The target is the sensor of an ECF-type sigma factor from Chitinophagaceae, or possibly one domain of it: MTKKLLFISLFLLSVFFGTAQPGKVNKTEAIRIAFITRQLNLTPQESQKFWPVYNVYIDELKQVRKSHDEVDDEILFEETILQVRKKYRVEFKKILADDGRVNRTFTVERSFREMLRKELENRKKARQQANRYQ

The starting binder is a nanobody: QVQLQESGGGLVQAGGSLRLSCAASGTILSTAYTGWYRQAPGKERELVAGITTSGVKLYADSVKSRFTISRDNAKNTVYLQMNSLKPEDTAVYYCAAYEVTRDSRSYWGQGTQVTVSS

This is the structural model for those sequences.
């Protein structure tokens, strides 16, 4: 509650002062959440349980990547990522109860990046076509 | 103002044991990834053992089964139990913590020397 109220208050202050552009990071995150929710076919009840766990999982992976940047040991990095994924496979199974969707949780970030890549390609083609008719 | 303080290093004969401690202030280690690293003269720093926020433990192959990482949340301290020590384990041992936040700063202790004599 308090963190949500703080975010809302900061956003309203930004609007009143008219100086901040707070939306791009939040907009991209909202698109990512919507995409993954759809890709996993999450019900509203599953989403409420899934997203807190998934966010902690993603944060753990980021921490592991940062710790690996301090050393050059790719095998240990891959082993660590695997161990984290194995732990969270158990947690995701408790929420989703469907092995197919559980397995897909480990590929949805790649799917999201691919969706963004296709969208950029489509915008590039549309711009090229518009220029051709000038 | 995050501080990590290593202790427990020293001189030990091969086959002996040491327990390293990493006590933290200014951060809570149960909310951070904590790693033990070591560096011998003329060699690159290597990750020896790590413990994630959710308690996943990892070990380099060279220390697997001989070293055990653990966390005591009440003392805000991470330990490295080192058994069956070998001369090849001689190095300065560092603890490092990586917090969850986007600011992504790593925090390092000053290091503790471990010397294993044959």
């Amino acid at each position: 509650m308090t963190k949500k109220l703080l975010f809302i208050s900061l956003f309203l202050l930004s609007v009143f002062f008219g100086t901040a552009q707070p939306g791009k990071v939040n907009k991209t995150e909202a698109i990512r959440i919507a995409f993954i929710t759809r890709q996993l076919n999450l019900t509203p009840q599953e989403s409420q349980k899934f997203w807190p766990v998934y966010n902690v999982y993603i944060d753990e992976l980021k921490q592991v990547r940062k710790s690996h940047d301090e050393v050059d040991d790719e095998i240990l990095f891959e082993e660590t990522i695997l161990q984290v994924r194995k732990k969270y496979r158990v947690e995701f199974k408790k929420i989703l109860a469907d092995d197919g969707r559980v397995n897909r949780t480990f590929t949805v970030e790649r799917s999201f990046r691919e969706m963004l890549r296709k969208e950029l390609e489509n915008r590039k083609k549309a711009r090229q076509q518009a220029n051709r008719y000038q | 103002q995050v501080q990590l303080q290593e202790s427990g290093g020293g001189l030990v004969q091969a086959g002996g044991s040491l327990r390293l401690s990493c006590a933290a202030s200014g951060t809570i280690l149960s909310t951070a990834y904590t790693g033990w690293y070591r560096q011998a003269p003329g060699k690159e720093r290597e990750l020896v053992a790590g413990i994630t926020t959710s308690g996943v433990k990892l070990y380099a192959d060279s220390v697997k089964s001989r070293f055990t990482i653990s966390r005591d949340n009440a003392k805000n301290t991470v330990y490295l139990q080192m058994n069956s020590l070998k001369p090849e384990d001689t190095a300065v041992y560092y603890c490092a913590a990586y917090e969850v936040t986007r600011d992504s700063r790593s925090y390092w202790g000053q290091g503790t020397q471990v010397t294993v004599s044959s």

The site is mostly helical, covering target residues D59 to H68 and L76 to Y88, with E70 and V71 in the loop between. Numbering runs sequentially along each chain, without an antibody scheme. The structures and binding effects here all come from computation, so treat them as plausible guesses that have not been measured.

Each variant is built on the best design so far, and its mutations are kept only if it beats that design.

## Variant 1: all three loops

What happens with Y33D in CDR1, S54T and L58I in CDR2, and Y98T in CDR3?

Prediction: Affinity is expected to fall sharply, and no reliable pose emerges. Originally, binder Y33 lies against target Q63 and S67, S54 hydrogen-bonds to E60 and K87, L58 rests on L76 and T80, and Y98 covers K66, S67 and E70. Losing both rings may strip away too much contact surface.

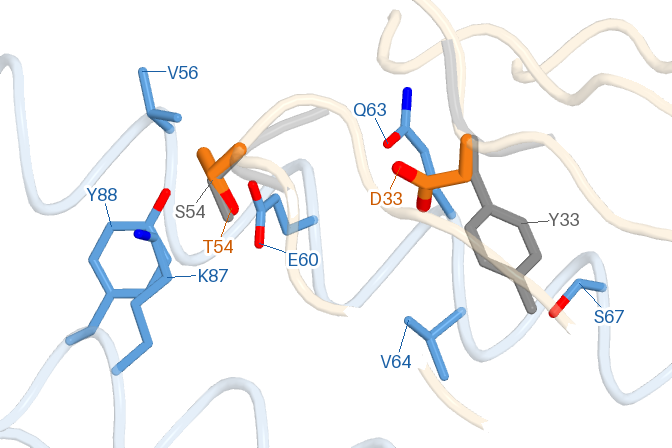
S54T and Y33D overlaid on the earlier pose near target E60, Q63 and S67, with old side chains gray, new ones orange and target residues blue. Throughout, dashed lines are the polar contacts of just the one model drawn; the text goes by what most predictions agree on, which may be fewer bonds.

## Variant 2: around the edges

How does the binder take A32P (CDR1), T52R and Y59F (CDR2), and S104R (CDR3)?

Prediction: The modelled interface deteriorates badly, leaving no dependable pose. None of the four original residues makes more than a glancing contact. Binder T52 does sit near target E60, V64 and V84, where arginine might not fit, but the cause is unresolved.

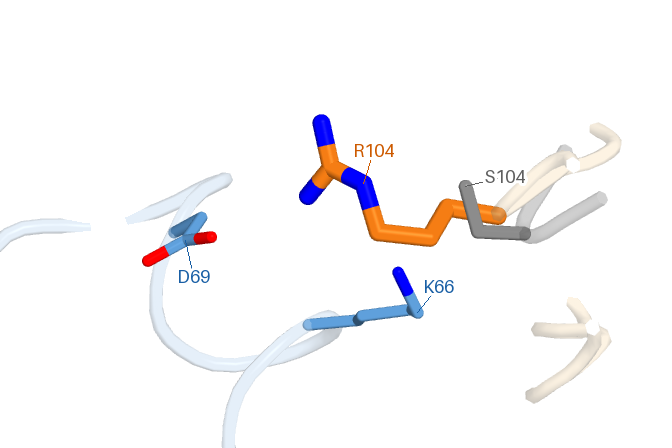
S104R placed on the earlier pose, with target K66 and D69.

## Variant 3: moving charges

What about S54R and L58F in CDR2, with Y98E and E99L in CDR3?

Prediction: Predicted affinity is much lower, with no trustworthy pose. Arginine replaces the small serine bonded to target E60 and brings a positive charge toward K87. Glutamate replaces the ring beside target E70, risking repulsion. Either could contribute.

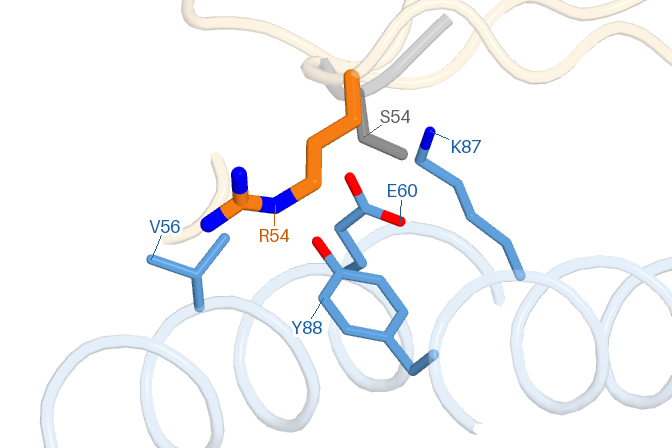
S54R superimposed on the earlier pose, with target E60, K87 and Y88.

## Variant 4: polar side chains

Do S54N and V56Q in CDR2, plus Y98H and E99N in CDR3, suit the site?

Prediction: They are expected to reduce affinity greatly, and the binder's placement becomes uncertain. Binder V56 normally nestles against target Q83, V84 and K87, a greasy contact that glutamine may fill poorly. The neighbors of S54 and Y98 also meet new side chains, so blame cannot be assigned.

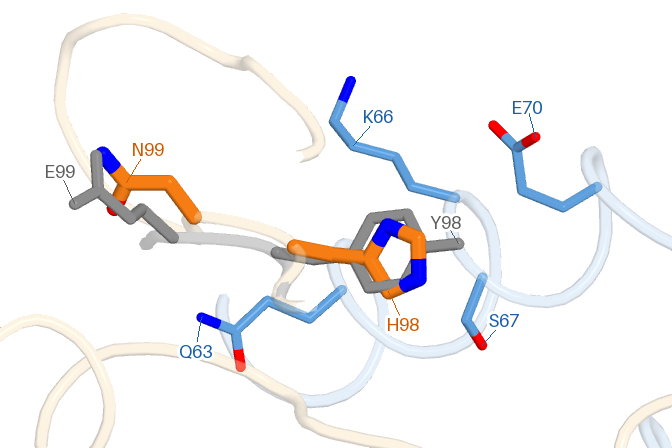
Y98H and E99N overlaid on the earlier pose, with target Q63, K66, S67 and E70.

## Variant 5: one hydroxyl

What does Y98F in CDR3 do alone?

Prediction: Predicted affinity is higher, making this the best design so far. Phenylalanine lies against target K66, S67 and E70, just as tyrosine did. The hydroxyl appears dispensable, though these unchanged contacts do not explain the gain.

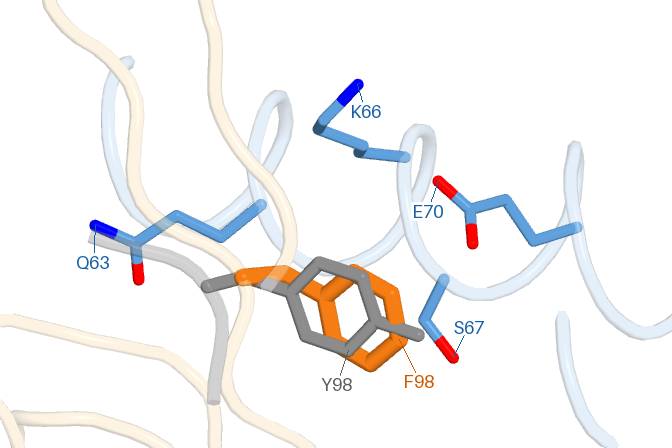
Y98F beside target K66, S67 and E70.

## Variant 6: positions 58, 59 and 100

How do L58F and Y59L in CDR2 combine with V100Q in CDR3?

Prediction: The modelled interface deteriorates. Binder F58 retains target L76 and T80 but gives up E79, while Q100 retains D59 and Q63 but gives up K62. Position 59 only grazes L76 either way. Backbone hydrogen bonds from binder T31 and Y33 to target Q63 also disappear, suggesting a looser fit at CDR1.

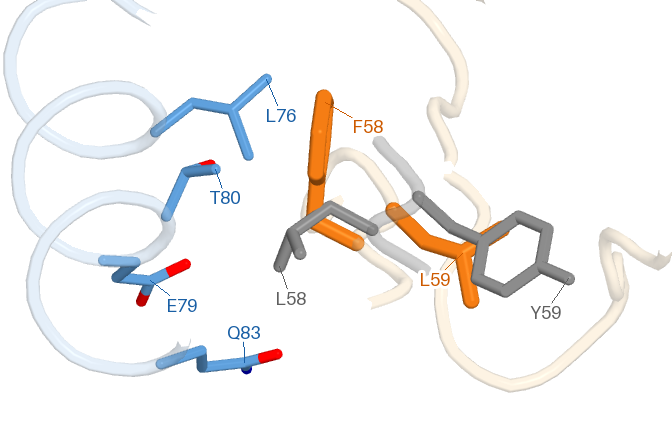
L58F and Y59L near target L76, E79 and T80.

## Variant 7: an acid at 56

Is V56E a good match for CDR2's part of the site?

Prediction: This mutation is expected to reduce affinity severely, and no convincing pose remains. Valine sits against target Q83, V84 and K87. Glutamate could in principle pair with the lysine, but covering V84 with a charge probably costs more than that would return.

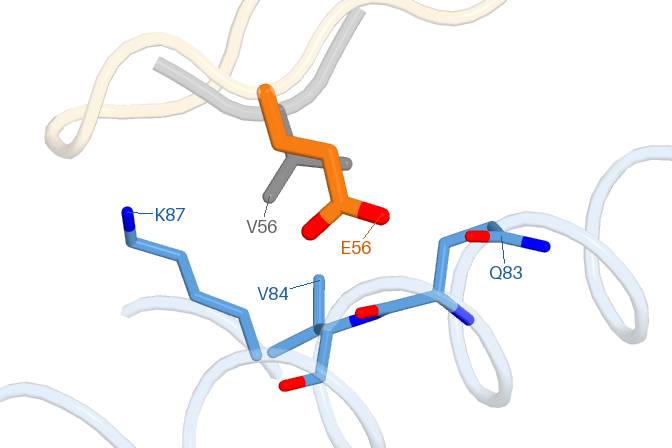
V56E placed on the earlier pose, with target Q83, V84 and K87.

## Variant 8: rearranging arginines

What follows from L58R in CDR2, with V100R and R105Y in CDR3?

Prediction: Predicted affinity drops steeply. Binder R58 still touches target L76 and T80 but loses E79. R100 loses D59 and Q63 and puts its positive charge close to target K62, a likely penalty. Y105 finds no lasting partner, and binder S54 loses its backbone hydrogen bond to target E60.

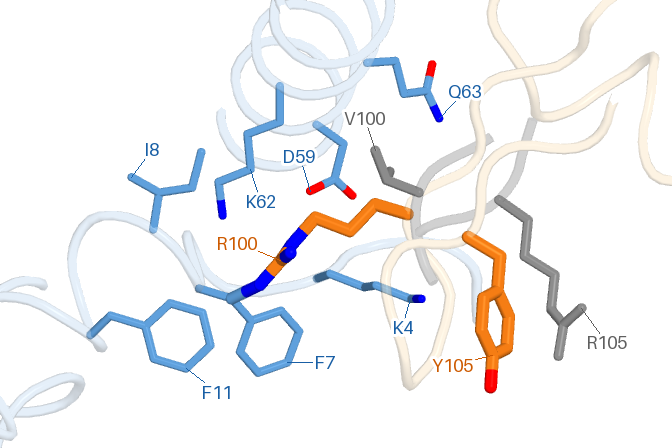
V100R and R105Y, with target D59, K62 and Q63 among the residues shown.

## Variant 9: positions 52, 54 and 98

What is the effect of T52G and S54E in CDR2, plus F98I in CDR3?

Prediction: The modelled interface is far poorer, with no settled pose. In the best design so far, binder T52 and S54 both hydrogen-bond to target E60. Glycine removes one hydroxyl, and glutamate replaces the other with a potentially repelling charge. The ring at 98 goes too.

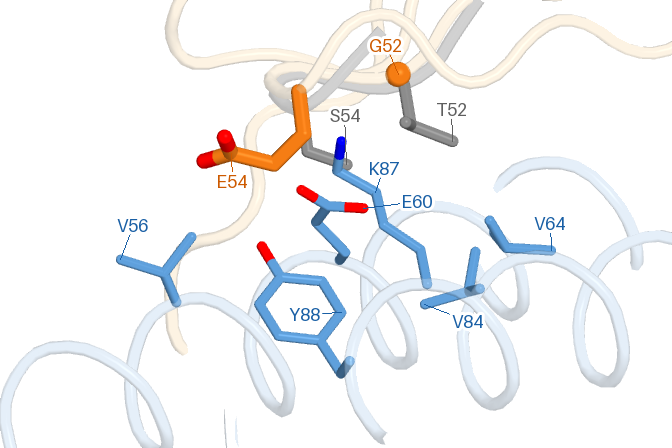
S54E and T52G superimposed on the earlier pose, with target E60, V64 and K87.

## Variant 10: isoleucine at 52

How does T52I in CDR2 fare by itself?

Prediction: Predicted affinity is far lower, and the complex cannot be placed reliably. Isoleucine is branched like threonine, but it is larger and cannot make the side-chain hydrogen bond to target E60. Either the lost hydroxyl or the added bulk could be responsible.

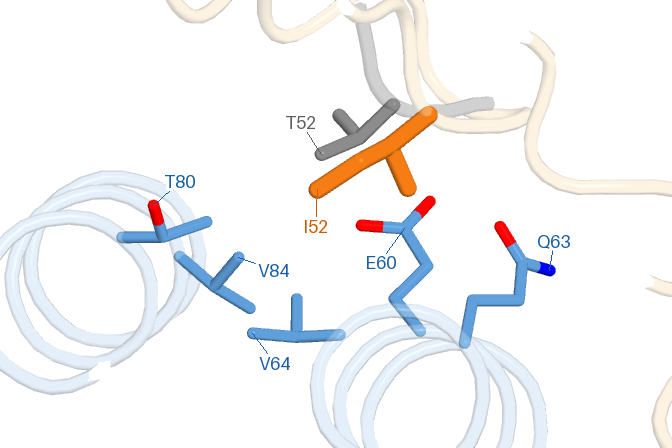
T52I near target E60, V64 and V84.

## Variant 11: an acid and a base

What comes of Y33D (CDR1), T52K and V56L (CDR2), and F98I (CDR3)?

Prediction: A large loss of affinity is expected, with no credible pose. Lysine offers target E60 an opposite charge, but may be too long to replace threonine. Meanwhile, the binder loses the rings covering target Q63 to S67 and enlarges the side chain against V84.

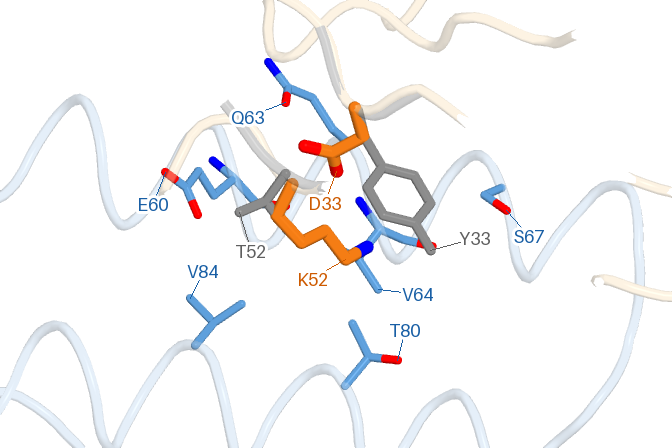
Y33D and T52K overlaid on the earlier pose, with target E60, Q63, V64 and S67.

## Variant 12: leucine at 54

What does the single CDR2 mutation S54L do?

Prediction: The modelled interface deteriorates drastically, and the pose is left in doubt. Serine bonds to target E60 through both backbone and side chain while touching K87 and Y88. Leucine has no hydroxyl and needs more room, so the position seems to call for something small and polar.

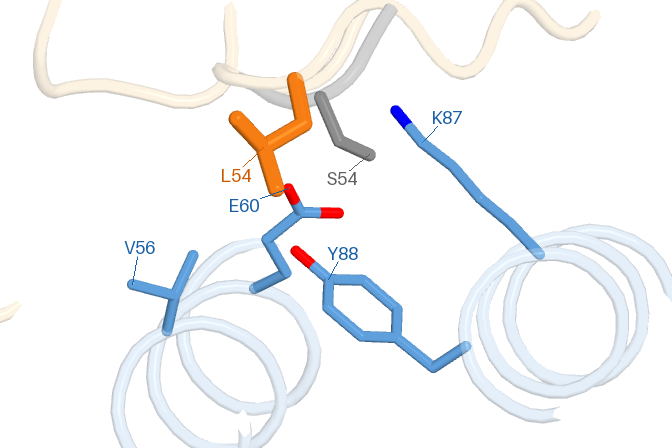
S54L beside target E60, K87 and Y88.

## Variant 13: fewer polar groups

How do Y33F (CDR1), T53P (CDR2) and V100A (CDR3) work together?

Prediction: They are expected to enhance affinity, and all three are carried forward. Binder F33 keeps the contacts with target Q63, V64 and S67, though its backbone bond to Q63 goes. P53 trades a hydrogen bond to E60 for packing against E60 and Q63, and A100 lets go of K62.

Elsewhere, binder Y37 gains contact with target E70, T52 nestles against E60, and E99 forms a backbone hydrogen bond to K66. The interface may be settling more snugly, but no one mutation can take the credit.

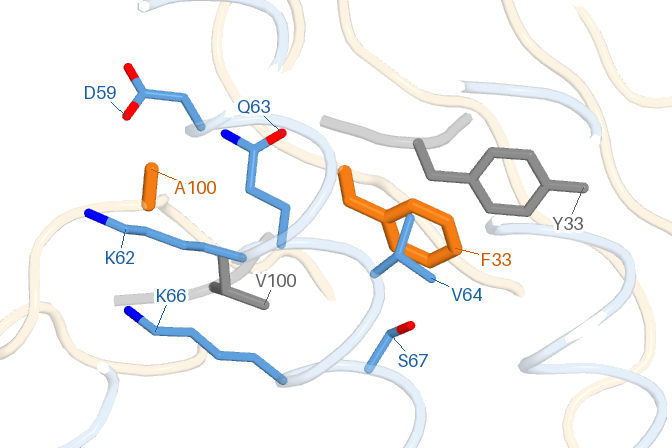
Y33F and V100A near target D59, Q63, V64 and S67.

## Variant 14: a ring at 58

What happens when CDR2's L58F is made without other changes?

Prediction: Predicted affinity is lower. The ring touches target L76 and T80, as leucine does, and binder S104 gains a backbone bond to K66. However, binder F33, Y37 and T52 lose their packing against target V64, E70 and E60, respectively. The larger side chain may nudge the binder out of position.

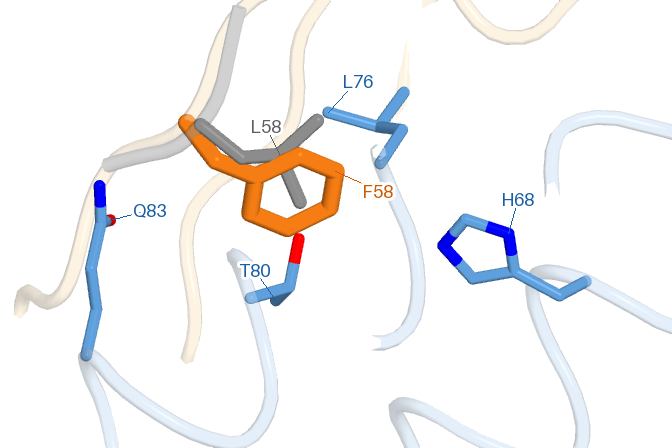
L58F beside target H68, L76 and T80.

## Variant 15: CDR2 and CDR3 together

What about T52I and L58Q in CDR2, with E99Q and R102H in CDR3?

Prediction: The modelled interface becomes much worse. Binder Q58 gains hydrogen bonds to target H68 and T80 but leaves the hydrophobic L76. I52 touches E60 without bonding to it, and binder positions 99 and 101 lose their backbone bonds to K66. Position 102 stays peripheral. The new polar contacts apparently cannot offset these losses.

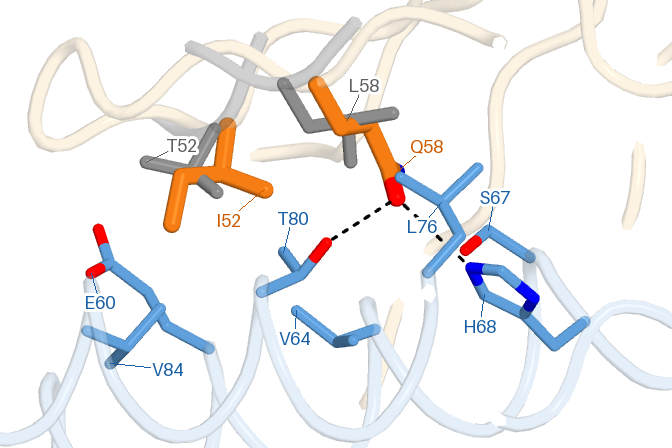
L58Q and T52I, with target E60, H68, L76 and T80.

## Variant 16: position 33 and a CDR3 stretch

How does the design respond to F33M in CDR1, plus E99P, A100D and T101S in CDR3?

Prediction: The modelled interface improves, and this becomes the best design so far. Binder M33 keeps target Q63 and S67 but loses V64, and D100 only brushes D59 and Q63. Positions 99 and 101 give up backbone bonds to K66. Instead, the backbones of F98 and P99 bond to Q63, and S101 bonds to D59 through backbone and side chain.

Binder S104 switches from a side-chain to a backbone bond with target K66, Y37 loses E70, and binder D61 no longer crowds the like-charged target E79. Proline may help hold this new CDR3 arrangement, although its effect is not isolated.

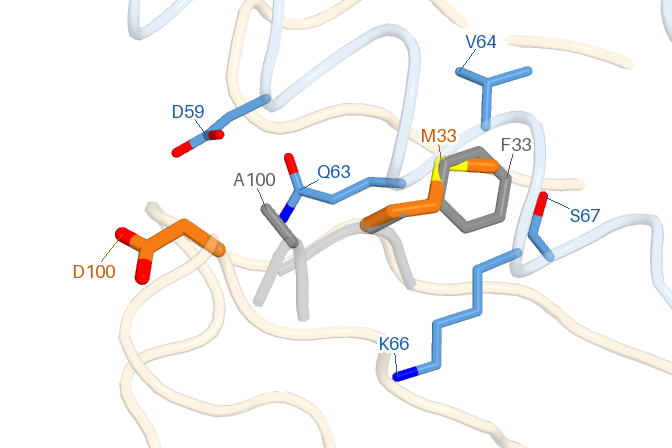
F33M and A100D near target D59, Q63 and S67.

## Variant 17: an amide at 54

What does S54N in CDR2 do on its own?

Prediction: It is expected to reduce affinity. Asparagine preserves the backbone bonds to target E60 and K87 and the packing on K87 and Y88, but loses the side-chain bond to E60. Binder T52 also loses packing on E60, S104 loses its backbone bond to K66, and D100 approaches the like-charged target D59. Polarity alone seems insufficient to replace serine.

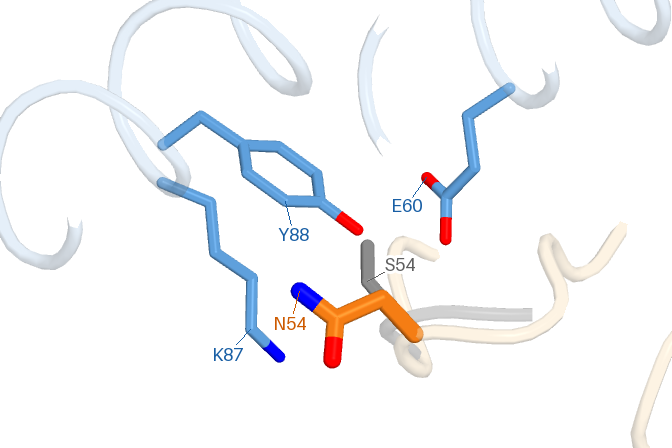
S54N beside target E60, K87 and Y88.

## What this target wants

The best design overall is variant 16, with much higher predicted affinity than the start and a confidently modelled interface. Relative to the start, it carries Y33M, T53P, Y98F, E99P, V100D and T101S.

Its sequence is: QVQLQESGGGLVQAGGSLRLSCAASGTILSTAMTGWYRQAPGKERELVAGITPSGVKLYADSVKSRFTISRDNAKNTVYLQMNSLKPEDTAVYYCAAFPDSRDSRSYWGQGTQVTVSS

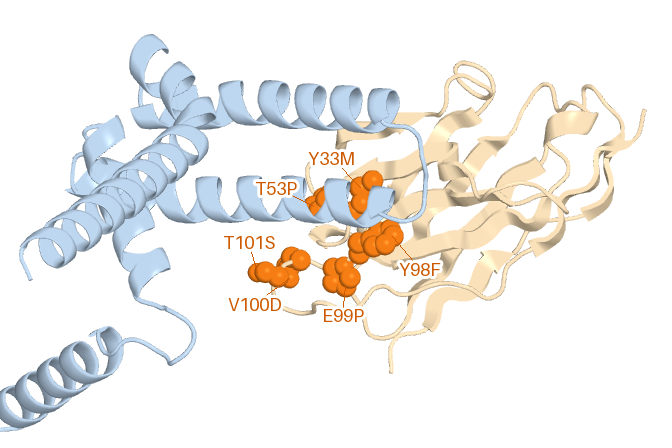
The final complex, with the target pale blue, the binder pale orange and side chains that differ from the start as orange spheres.

In CDR2, the predictions favor small hydroxyl side chains at binder positions 52 and 54, both bonding to target E60, with proline accepted between them. They favor compact hydrophobic residues next door: V56 against target V84, and L58 against L76 and T80.

Along the target's D59 to S67 stretch, the preferred design uses nonpolar side chains and backbone hydrogen bonds. Phenylalanine beats tyrosine at binder position 98, while methionine at 33 and the P99, D100, S101 segment are supported only as a group. Binder T31, F98 and P99 all bond to target Q63 through their backbones, and S101 holds D59. The framework contributes too, with binder Y37 and L47 against target V71 and R45 forming a salt bridge to E70.

The single mutations argue against isoleucine at 52, leucine or asparagine at 54, glutamate at 56 and phenylalanine at 58. More tentatively, the predictions also disfavor aspartate at 33 and arginine at 100, where it meets target K62.